# Changing a minibinder against dihydroneopterin aldolase

The target is dihydroneopterin aldolase from Campylobacterota, an enzyme of folate biosynthesis.

Target sequence, possibly a single domain of the protein: MTIHIEELKFRCIIGILDFERVTPQDVIIDMYIEYDYKKNFINYADIVEITKEIMIKSEFSLIEEAIKSINLKLIKEYNSIKSINLKITKPSILPDCKVSVSDYQKVES

Starting binder, 75 residues long: GAEALLRAAEAVLAGYAEKIERAARAGRYEELRDYYDEAVEYMRRKIREQPEISSEYYALFMRFREEVDEIVRAQ

Modelled complex:
Amino acid sequence: MTIHIEELKFRCIIGILDFERVTPQDVIIDMYIEYDYKKNFINYADIVEITKEIMIKSEFSLIEEAIKSINLKLIKEYNSIKSINLKITKPSILPDCKVSVSDYQKVES
Amino acid sequence: GAEALLRAAEAVLAGYAEKIERAARAGRYEELRDYYDEAVEYMRRKIREQPEISSEYYALFMRFREEVDEIVRAQ
Repeated sequence: MTIHIEELKFRCIIGILDFERVTPQDVIIDMYIEYDYKKNFINYADIVEITKEIMIKSEFSLIEEAIKSINLKLIKEYNSIKSINLKITKPSILPDCKVSVSDYQKVES
Repeated sequence: GAEALLRAAEAVLAGYAEKIERAARAGRYEELRDYYDEAVEYMRRKIREQPEISSEYYALFMRFREEVDEIVRAQ
């Protein structure tokens, strides 16, 4: 089974620029989580809440750090997760494009 | 011409920088973010309208972004 969380939008501190360290900015998160539904039920609302909490509280500098931390937390909380595809977008950082970083994390058994 | 378009964009960004500076002095960082995001959307429209001068618009925006950083550092 795959959980699709698309266009999860909220404001948080992320980035290395001086104004980024003090002004929350919009981020957009897209997640695709493969899991074994026979092992455990996964409440997708809890995944959204865990993701938002980590992003808001941690005030990450790099998107790559955010991705690694979210993946680690979710895999630790849910032993039924097989893989996570996670993309984080900063829609307002450049006027001529949107900038995103994504990663695919497979849980090795 | 292109010079007139660039001068108009520079004036618009200067207006946003003034609003951002006032918001920064008052500690209103949510308002600062709103003005910055408006400036980004303005520049997106200008680049879309006149893609042949997009490099010049980008250069104006990058100077504006550095100015915002300087304003925040000064607080």

The site has two neighboring parts. One spans target Leu17 to Asp26, including the aromatic Phe19, with target Arg11 on a nearby strand. The other is a target loop from Pro91 to Cys97, which offers nonpolar side chains, backbone hydrogen-bonding groups and the acidic Asp96. The binder meets both with its second and third helices.

All structures here are computer models, and each outcome is predicted from them rather than measured. Every round alters the current lead, the best design so far, beginning with the starting binder.

## Round 1: p.Asp69Asn

With p.Asp69Asn, predicted affinity is essentially unchanged. On binder helix 3, Asp69 hydrogen-bonds to the backbone of target Asp18 and Phe19, but sits near the negative charge of Asp18. Asparagine keeps those bonds and removes the like-charge pairing, while losing some close contact with Asp18. The change is not kept.

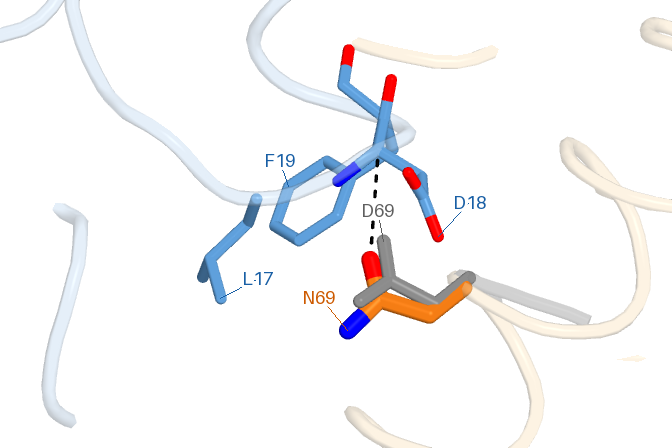
The p.Asp69Asn change, with the old side chain in gray, the new one in orange, and target Leu17, Asp18 and Phe19 in blue. Each close-up shows one of several predicted models, with close polar atoms joined by dashes; the text goes by what most predictions agree on, which may be fewer bonds.

## Round 2: p.Tyr58Lys

Computed binding goes up with p.Tyr58Lys. The tyrosine on binder helix 3 lies against target Leu94, Pro95 and Asp96. Lysine touches only Asp96, but forms a salt bridge with it, and this charge pairing seems to be worth more than the ring's broader contact. Lys58 joins the current lead.

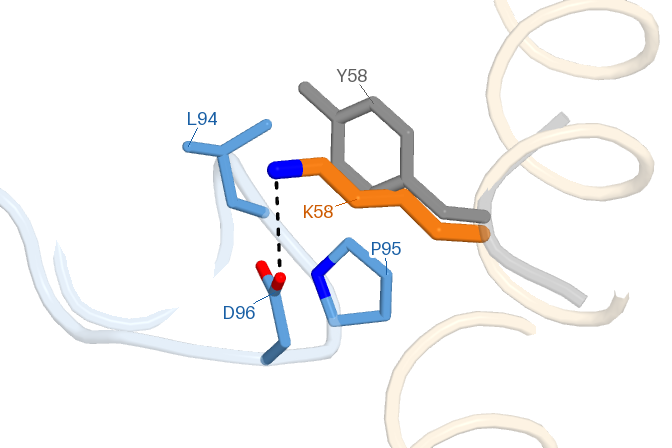
The p.Tyr58Lys change beside target Leu94, Pro95 and Asp96.

## Round 3: p.Tyr36Phe

Predicted affinity increases greatly with p.Tyr36Phe. Without its hydroxyl, this ring on binder helix 2 still meets target Phe19 and also reaches Ile93. A purely nonpolar ring probably suits these neighbors because burying a hydroxyl costs it its bonds to water.

Nearby, binder Arg33 trades hydrogen bonds with target Thr23 for bonding to the backbone of target Ser92, and binder Asp37 also bonds to that serine. Phe36 is carried forward with Lys58.

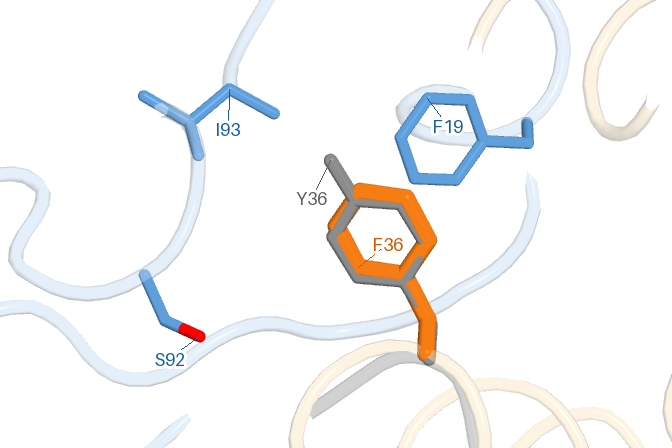
The p.Tyr36Phe change among target Phe19, Ser92 and Ile93.

## Round 4: p.Asp37Gln and p.Asp69Val

Together, p.Asp37Gln and p.Asp69Val are far inferior by the score. In the current lead, binder Asp37 pairs with target Arg11 and bonds to Ser92, while binder Asp69 bonds to the target backbone at Asp18 and Phe19. The variant cannot be placed reliably on the target. Glutamine lacks the charge and valine's side chain cannot hydrogen-bond, so either could be responsible. Neither is kept.

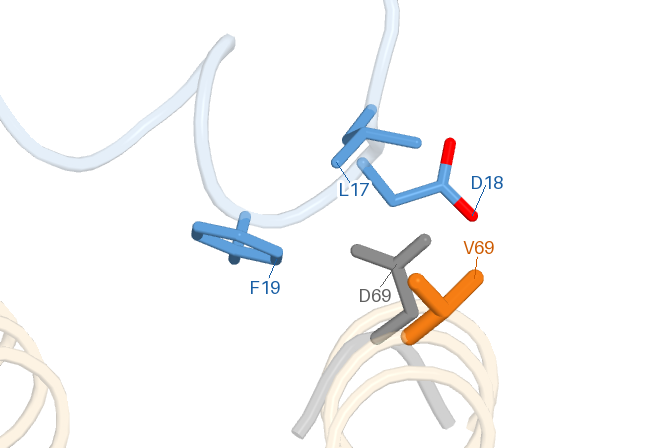
The p.Asp69Val change near target Leu17, Asp18 and Phe19.

## Round 5: p.Tyr29Thr

Computed binding holds about level with p.Tyr29Thr. The tyrosine on binder helix 2 covers target Val22 and Thr23, whereas threonine reaches only Thr23. Binder Arg33 gains contact with target Arg11. The large ring appears dispensable, but the current lead stays as it is.

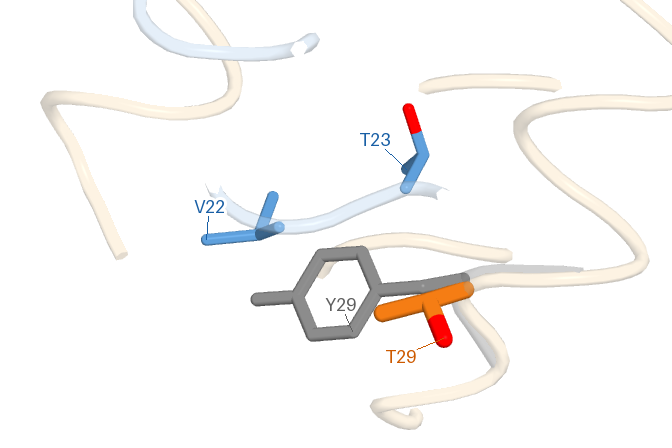
The p.Tyr29Thr change next to target Val22 and Thr23.

## Round 6: p.Lys58Arg

Predicted affinity decreases with p.Lys58Arg. Arginine preserves the salt bridge to target Asp96, yet binder Phe36 loses target Ile93, and binder Asp37 loses its bond to target Ser92. The bulkier charged group may shift how the binder sits against the loop. Lysine stays.

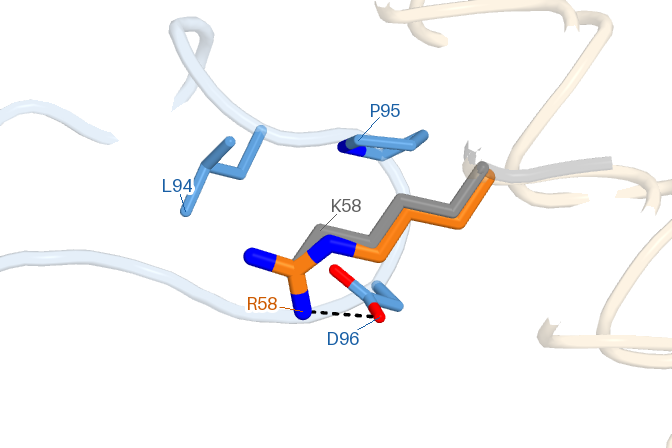
The p.Lys58Arg change with target Leu94, Pro95 and Asp96.

## Round 7: p.Val72Tyr

After p.Val72Tyr, computed binding goes down sharply. Valine, near the end of binder helix 3, rests against target Phe19 and Val22. Tyrosine retains both and adds target Asp18, so the contacts do not explain the loss. The ring may simply be too large here, and valine is retained.

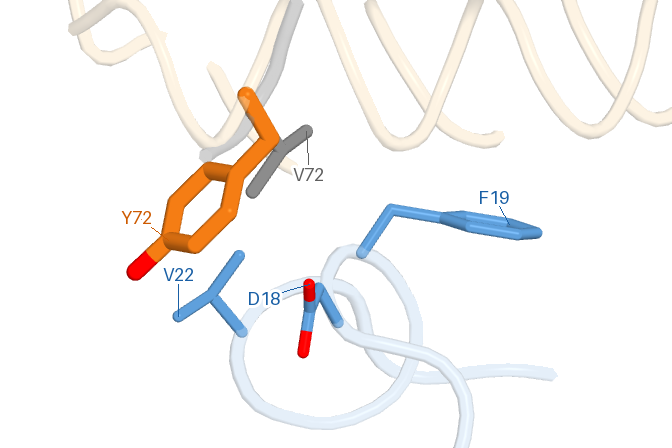
The p.Val72Tyr change beside target Asp18, Phe19 and Val22.

## Round 8: p.Phe36Leu

The p.Phe36Leu variant is far inferior by the score. Leucine still touches target Phe19 but misses Ile93. Binder Arg33 moves its backbone bond from target Ser92 to Pro24, and binder Arg65 loses target Leu17. Being hydrophobic is evidently not enough at position 36, where the ring's reach and flat shape probably matter. Phe36 remains.

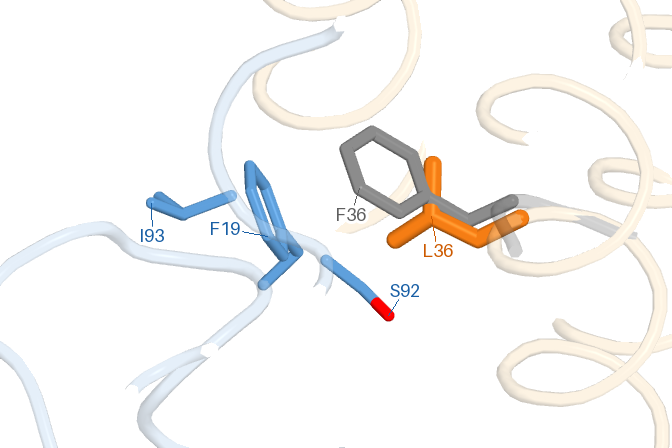
The p.Phe36Leu change among target Phe19, Ser92 and Ile93.

## Round 9: p.Arg33His

Predicted affinity decreases steeply with p.Arg33His. On binder helix 2, histidine lies along target Thr23, Pro24 and Gln25 as arginine does, but lacks the bond to the Ser92 backbone, probably because it is shorter. Binder Tyr29 also loses target Thr23, and binder Phe36 loses target Ile93. The change is dropped.

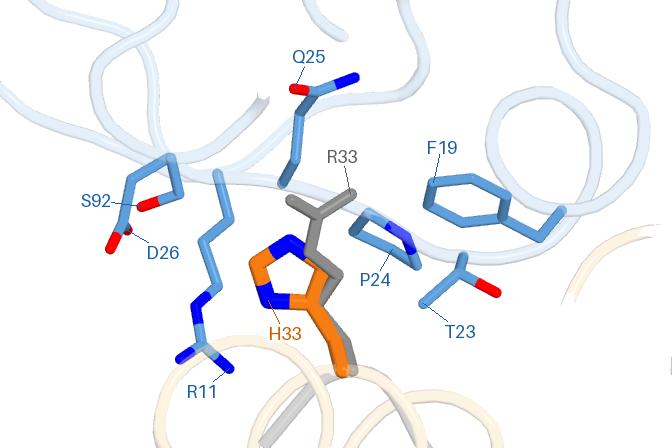
The p.Arg33His change with target residues including Thr23, Pro24, Gln25 and Ser92.

## Round 10: p.Arg44Tyr

With p.Arg44Tyr, computed binding goes down by a wide margin. From binder helix 2, Arg44 hydrogen-bonds to the backbone of target Pro91, Leu94 and Cys97. Its guanidinium group can donate in several directions at once, which tyrosine cannot copy. The ring only grazes target Pro95, and binder Phe36 loses target Ile93. Arg44 stays.

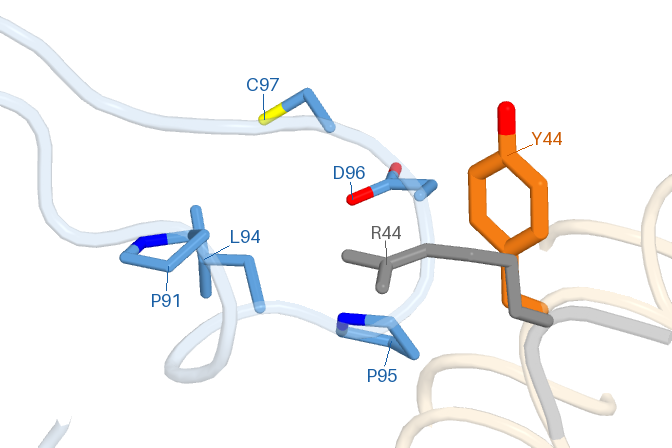
The p.Arg44Tyr change beside target Pro91 and Leu94 through Cys97.

## Round 11: p.Asp34Asn and p.Phe36Met

Combining p.Asp34Asn with p.Phe36Met gives a design inferior by the score. On binder helix 2, Asn34 reduces a salt bridge with target Arg11 to a hydrogen bond. The flexible Met36 keeps target Phe19 but not Ile93, and binder Arg33 and Asp37 both lose their bonds to target Ser92. Either change could account for the decline, and both are discarded.

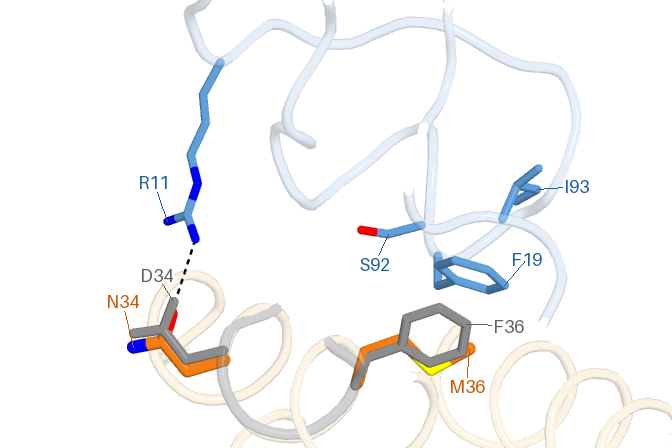
The p.Phe36Met and p.Asp34Asn changes with target Arg11, Phe19, Ser92 and Ile93.

## Round 12: p.Phe36Val

A large decrease in predicted affinity follows p.Phe36Val. The short, branched valine hardly reaches target Phe19 and loses Ile93, while the bonds from binder Arg33 and Asp37 to target Ser92 disappear again. Valine probably leaves empty the space that the ring fills, and it is not adopted.

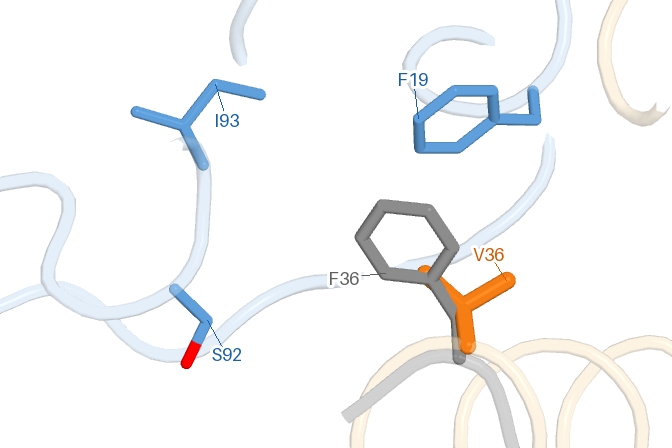
The p.Phe36Val change near target Phe19, Ser92 and Ile93.

## Round 13: p.Arg33Met and p.Val68Leu

Computed binding goes down greatly when p.Arg33Met accompanies p.Val68Leu. Binder Met33 touches target Arg11, Thr23 and Gln25 but cannot donate arginine's bond to Ser92. Binder Phe36 shifts from target Ile93 to Ser92. On binder helix 3, Leu68 meets target Phe19 as valine does. Round 9 makes the arginine loss a plausible cause, though leucine is not tested alone. Neither is kept.

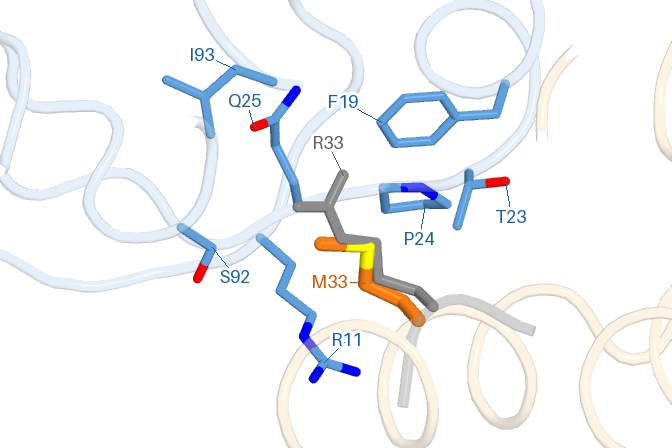
The p.Arg33Met change with target residues including Arg11, Thr23, Gln25 and Ser92.

## Round 14: p.Arg33Leu and p.Arg73Met

The pair p.Arg33Leu and p.Arg73Met is far inferior by the score. No dependable bound arrangement emerges, so the new contacts are unknown. Nonpolar side chains can supply neither the bond from binder Arg33 to target Ser92 nor the salt bridge from binder Arg73, on helix 3, to target Asp18. Their separate costs are unclear, and both arginines remain.

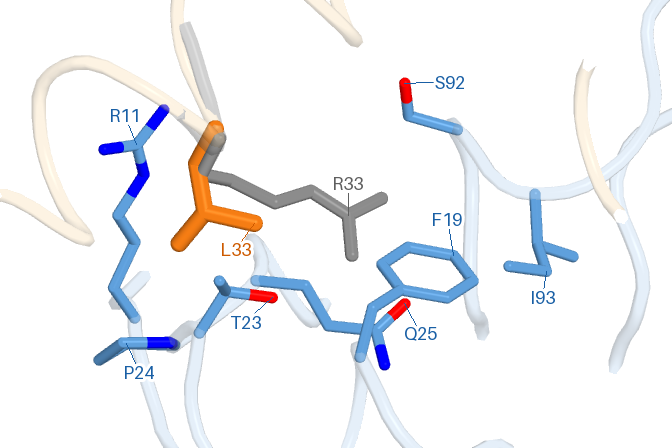
The p.Arg33Leu change, overlaid on the earlier design's pose, with target residues including Thr23, Pro24, Gln25 and Ser92.

## Round 15: p.Met43Leu and p.Arg65Gln

With p.Met43Leu and p.Arg65Gln, predicted affinity decreases sharply. In the current lead, Met43 on helix 2 only brushes target Pro95. Binder Arg65, on helix 3, stretches across target Leu17, Phe19 and Ile93 and bonds to the Ile93 backbone. Shortening it could be costly, but the variant's placement is uncertain and neither change is isolated. Both are dropped.

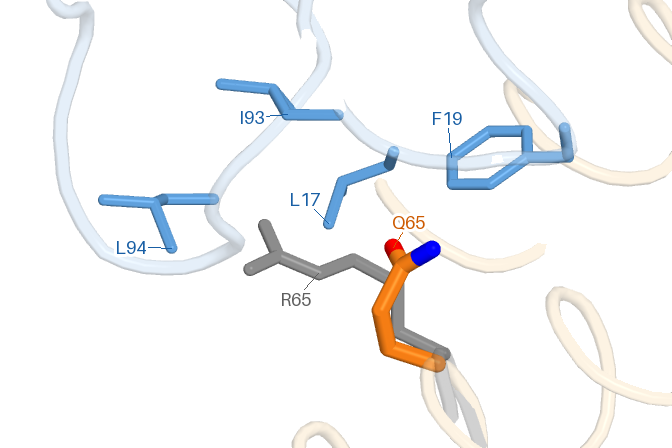
The p.Arg65Gln change, overlaid on the earlier design's pose, with target Leu17, Phe19, Ile93 and Leu94.

## Round 16: p.Arg44Glu and p.Lys58Arg

Computed binding goes down steeply with p.Arg44Glu and p.Lys58Arg. Binder Glu44 cannot donate to the loop's backbone carbonyls and merely skims target Pro95. Binder Arg58 keeps the bridge to target Asp96, while the contacts lost in round 6 vanish again. Since p.Lys58Arg alone costs less, glutamate probably adds to the damage. The current lead stands.

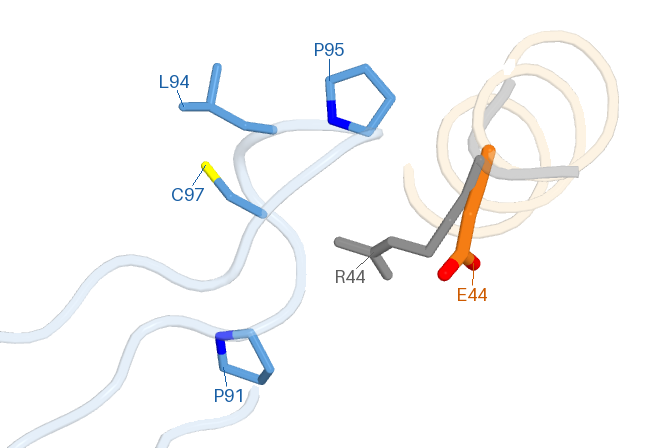
The p.Arg44Glu change beside target Pro91, Leu94, Pro95 and Cys97.

## Round 17: p.Val40Ile and p.Asp69Asn

The design with p.Val40Ile and p.Asp69Asn is comparable to the current lead by the score. On binder helix 2, Val40 touches only target Ser92, whereas isoleucine extends along Ser92 to Pro95. Binder Asn69 preserves the bonds to the target backbone. However, binder Phe36 loses target Ile93, which may offset the added contact. The pair is not carried forward.

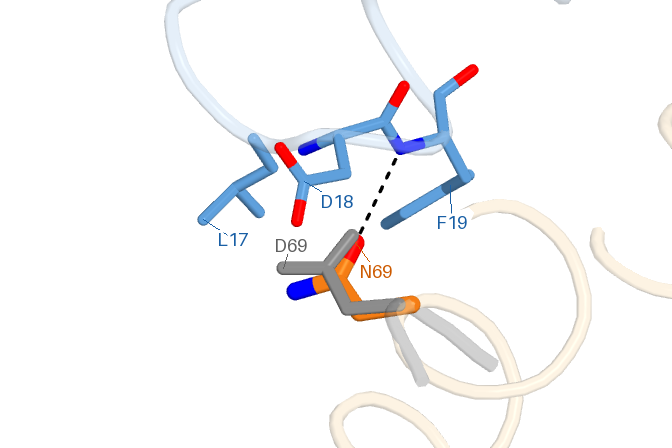
The p.Asp69Asn change near target Leu17, Asp18 and Phe19.

## Round 18: p.Glu41Arg and p.Asp69Asn

Predicted affinity increases with p.Glu41Arg and p.Asp69Asn. Position 41, on binder helix 2, has no consistent target contact before or after. Binder Asn69 keeps the backbone bonds, exchanges contact with target Leu17 for Phe19, and removes a negative charge beside target Asp18.

Because p.Asp69Asn brings no gain in rounds 1 and 17, these contacts do not fully explain the result. Arg41 might act through longer-range electrostatics or on the helix itself, but neither change can take sole credit. Both enter the current lead.

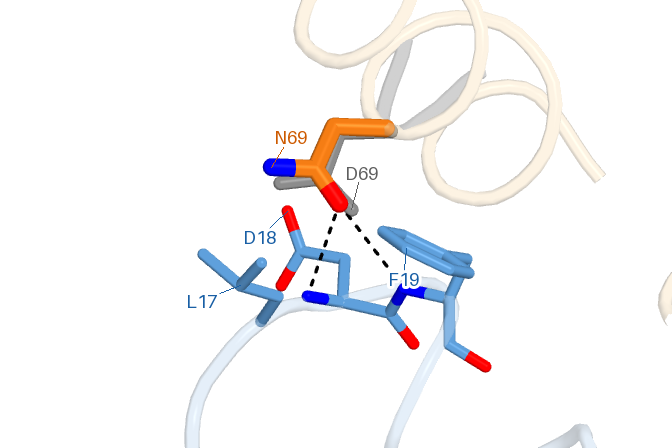
The p.Asp69Asn change with target Leu17, Asp18 and Phe19.

## Round 19: p.Phe36Asp

With p.Phe36Asp, computed binding goes down greatly. Aspartate makes scant contact with target Phe19 and none with Ile93. Binder Arg33 and Asp37 lose their bonds to target Ser92, and binder Met62 loses target Leu94. A short, charged side chain seems poorly suited to this nonpolar space, so Phe36 stays.

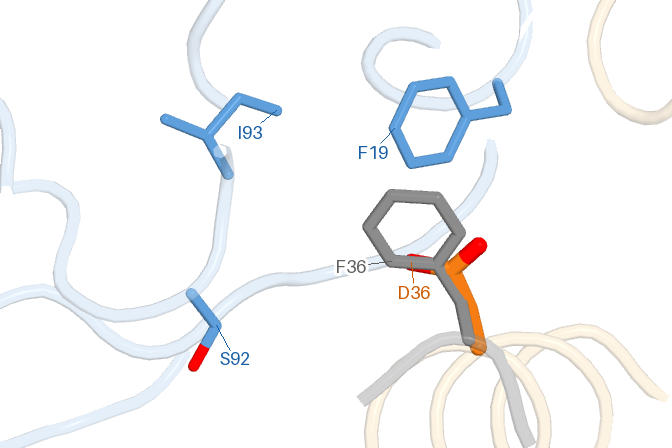
The p.Phe36Asp change among target Phe19, Ser92 and Ile93.

## The final design

The best design comes from round 18 and carries p.Tyr36Phe, p.Glu41Arg, p.Tyr58Lys and p.Asp69Asn. It is far superior to the starting binder by the score, and its interface is predicted with confidence.

Final sequence: GAEALLRAAEAVLAGYAEKIERAARAGRYEELRDYFDEAVRYMRRKIREQPEISSEYKALFMRFREEVNEIVRAQ

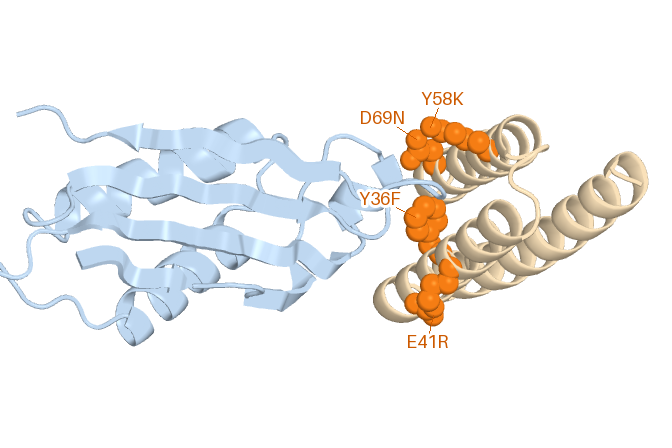
The whole final complex, with the target in pale blue, the binder in pale orange and side chains that differ from the start as orange spheres.

## What this target wants from a binder

The predictions favor phenylalanine at binder position 36, spanning target Phe19 and Ile93. Tyrosine, leucine, valine and aspartate all fare much worse. They also favor arginines at binder positions 33 and 44, long enough to donate hydrogen bonds to the target loop's backbone. Binder Arg65 may serve similarly, though its evidence comes from a paired change.

Around this core, the models favor complementary charges, most clearly lysine rather than arginine or tyrosine at binder position 58, facing target Asp96. With less certainty, they support binder Asp34 and Asp37 facing target Arg11, and binder Arg73 facing target Asp18. Binder position 69 appears to suit a side chain that hydrogen-bonds to the target backbone, with asparagine favored when paired with Arg41.

Binder position 29 tolerates the smaller threonine, whereas position 72 does much better with compact valine than with tyrosine. The predictions argue against replacing the backbone-binding arginines, shrinking the side chain at position 36, or adding bulk merely to touch more of the target.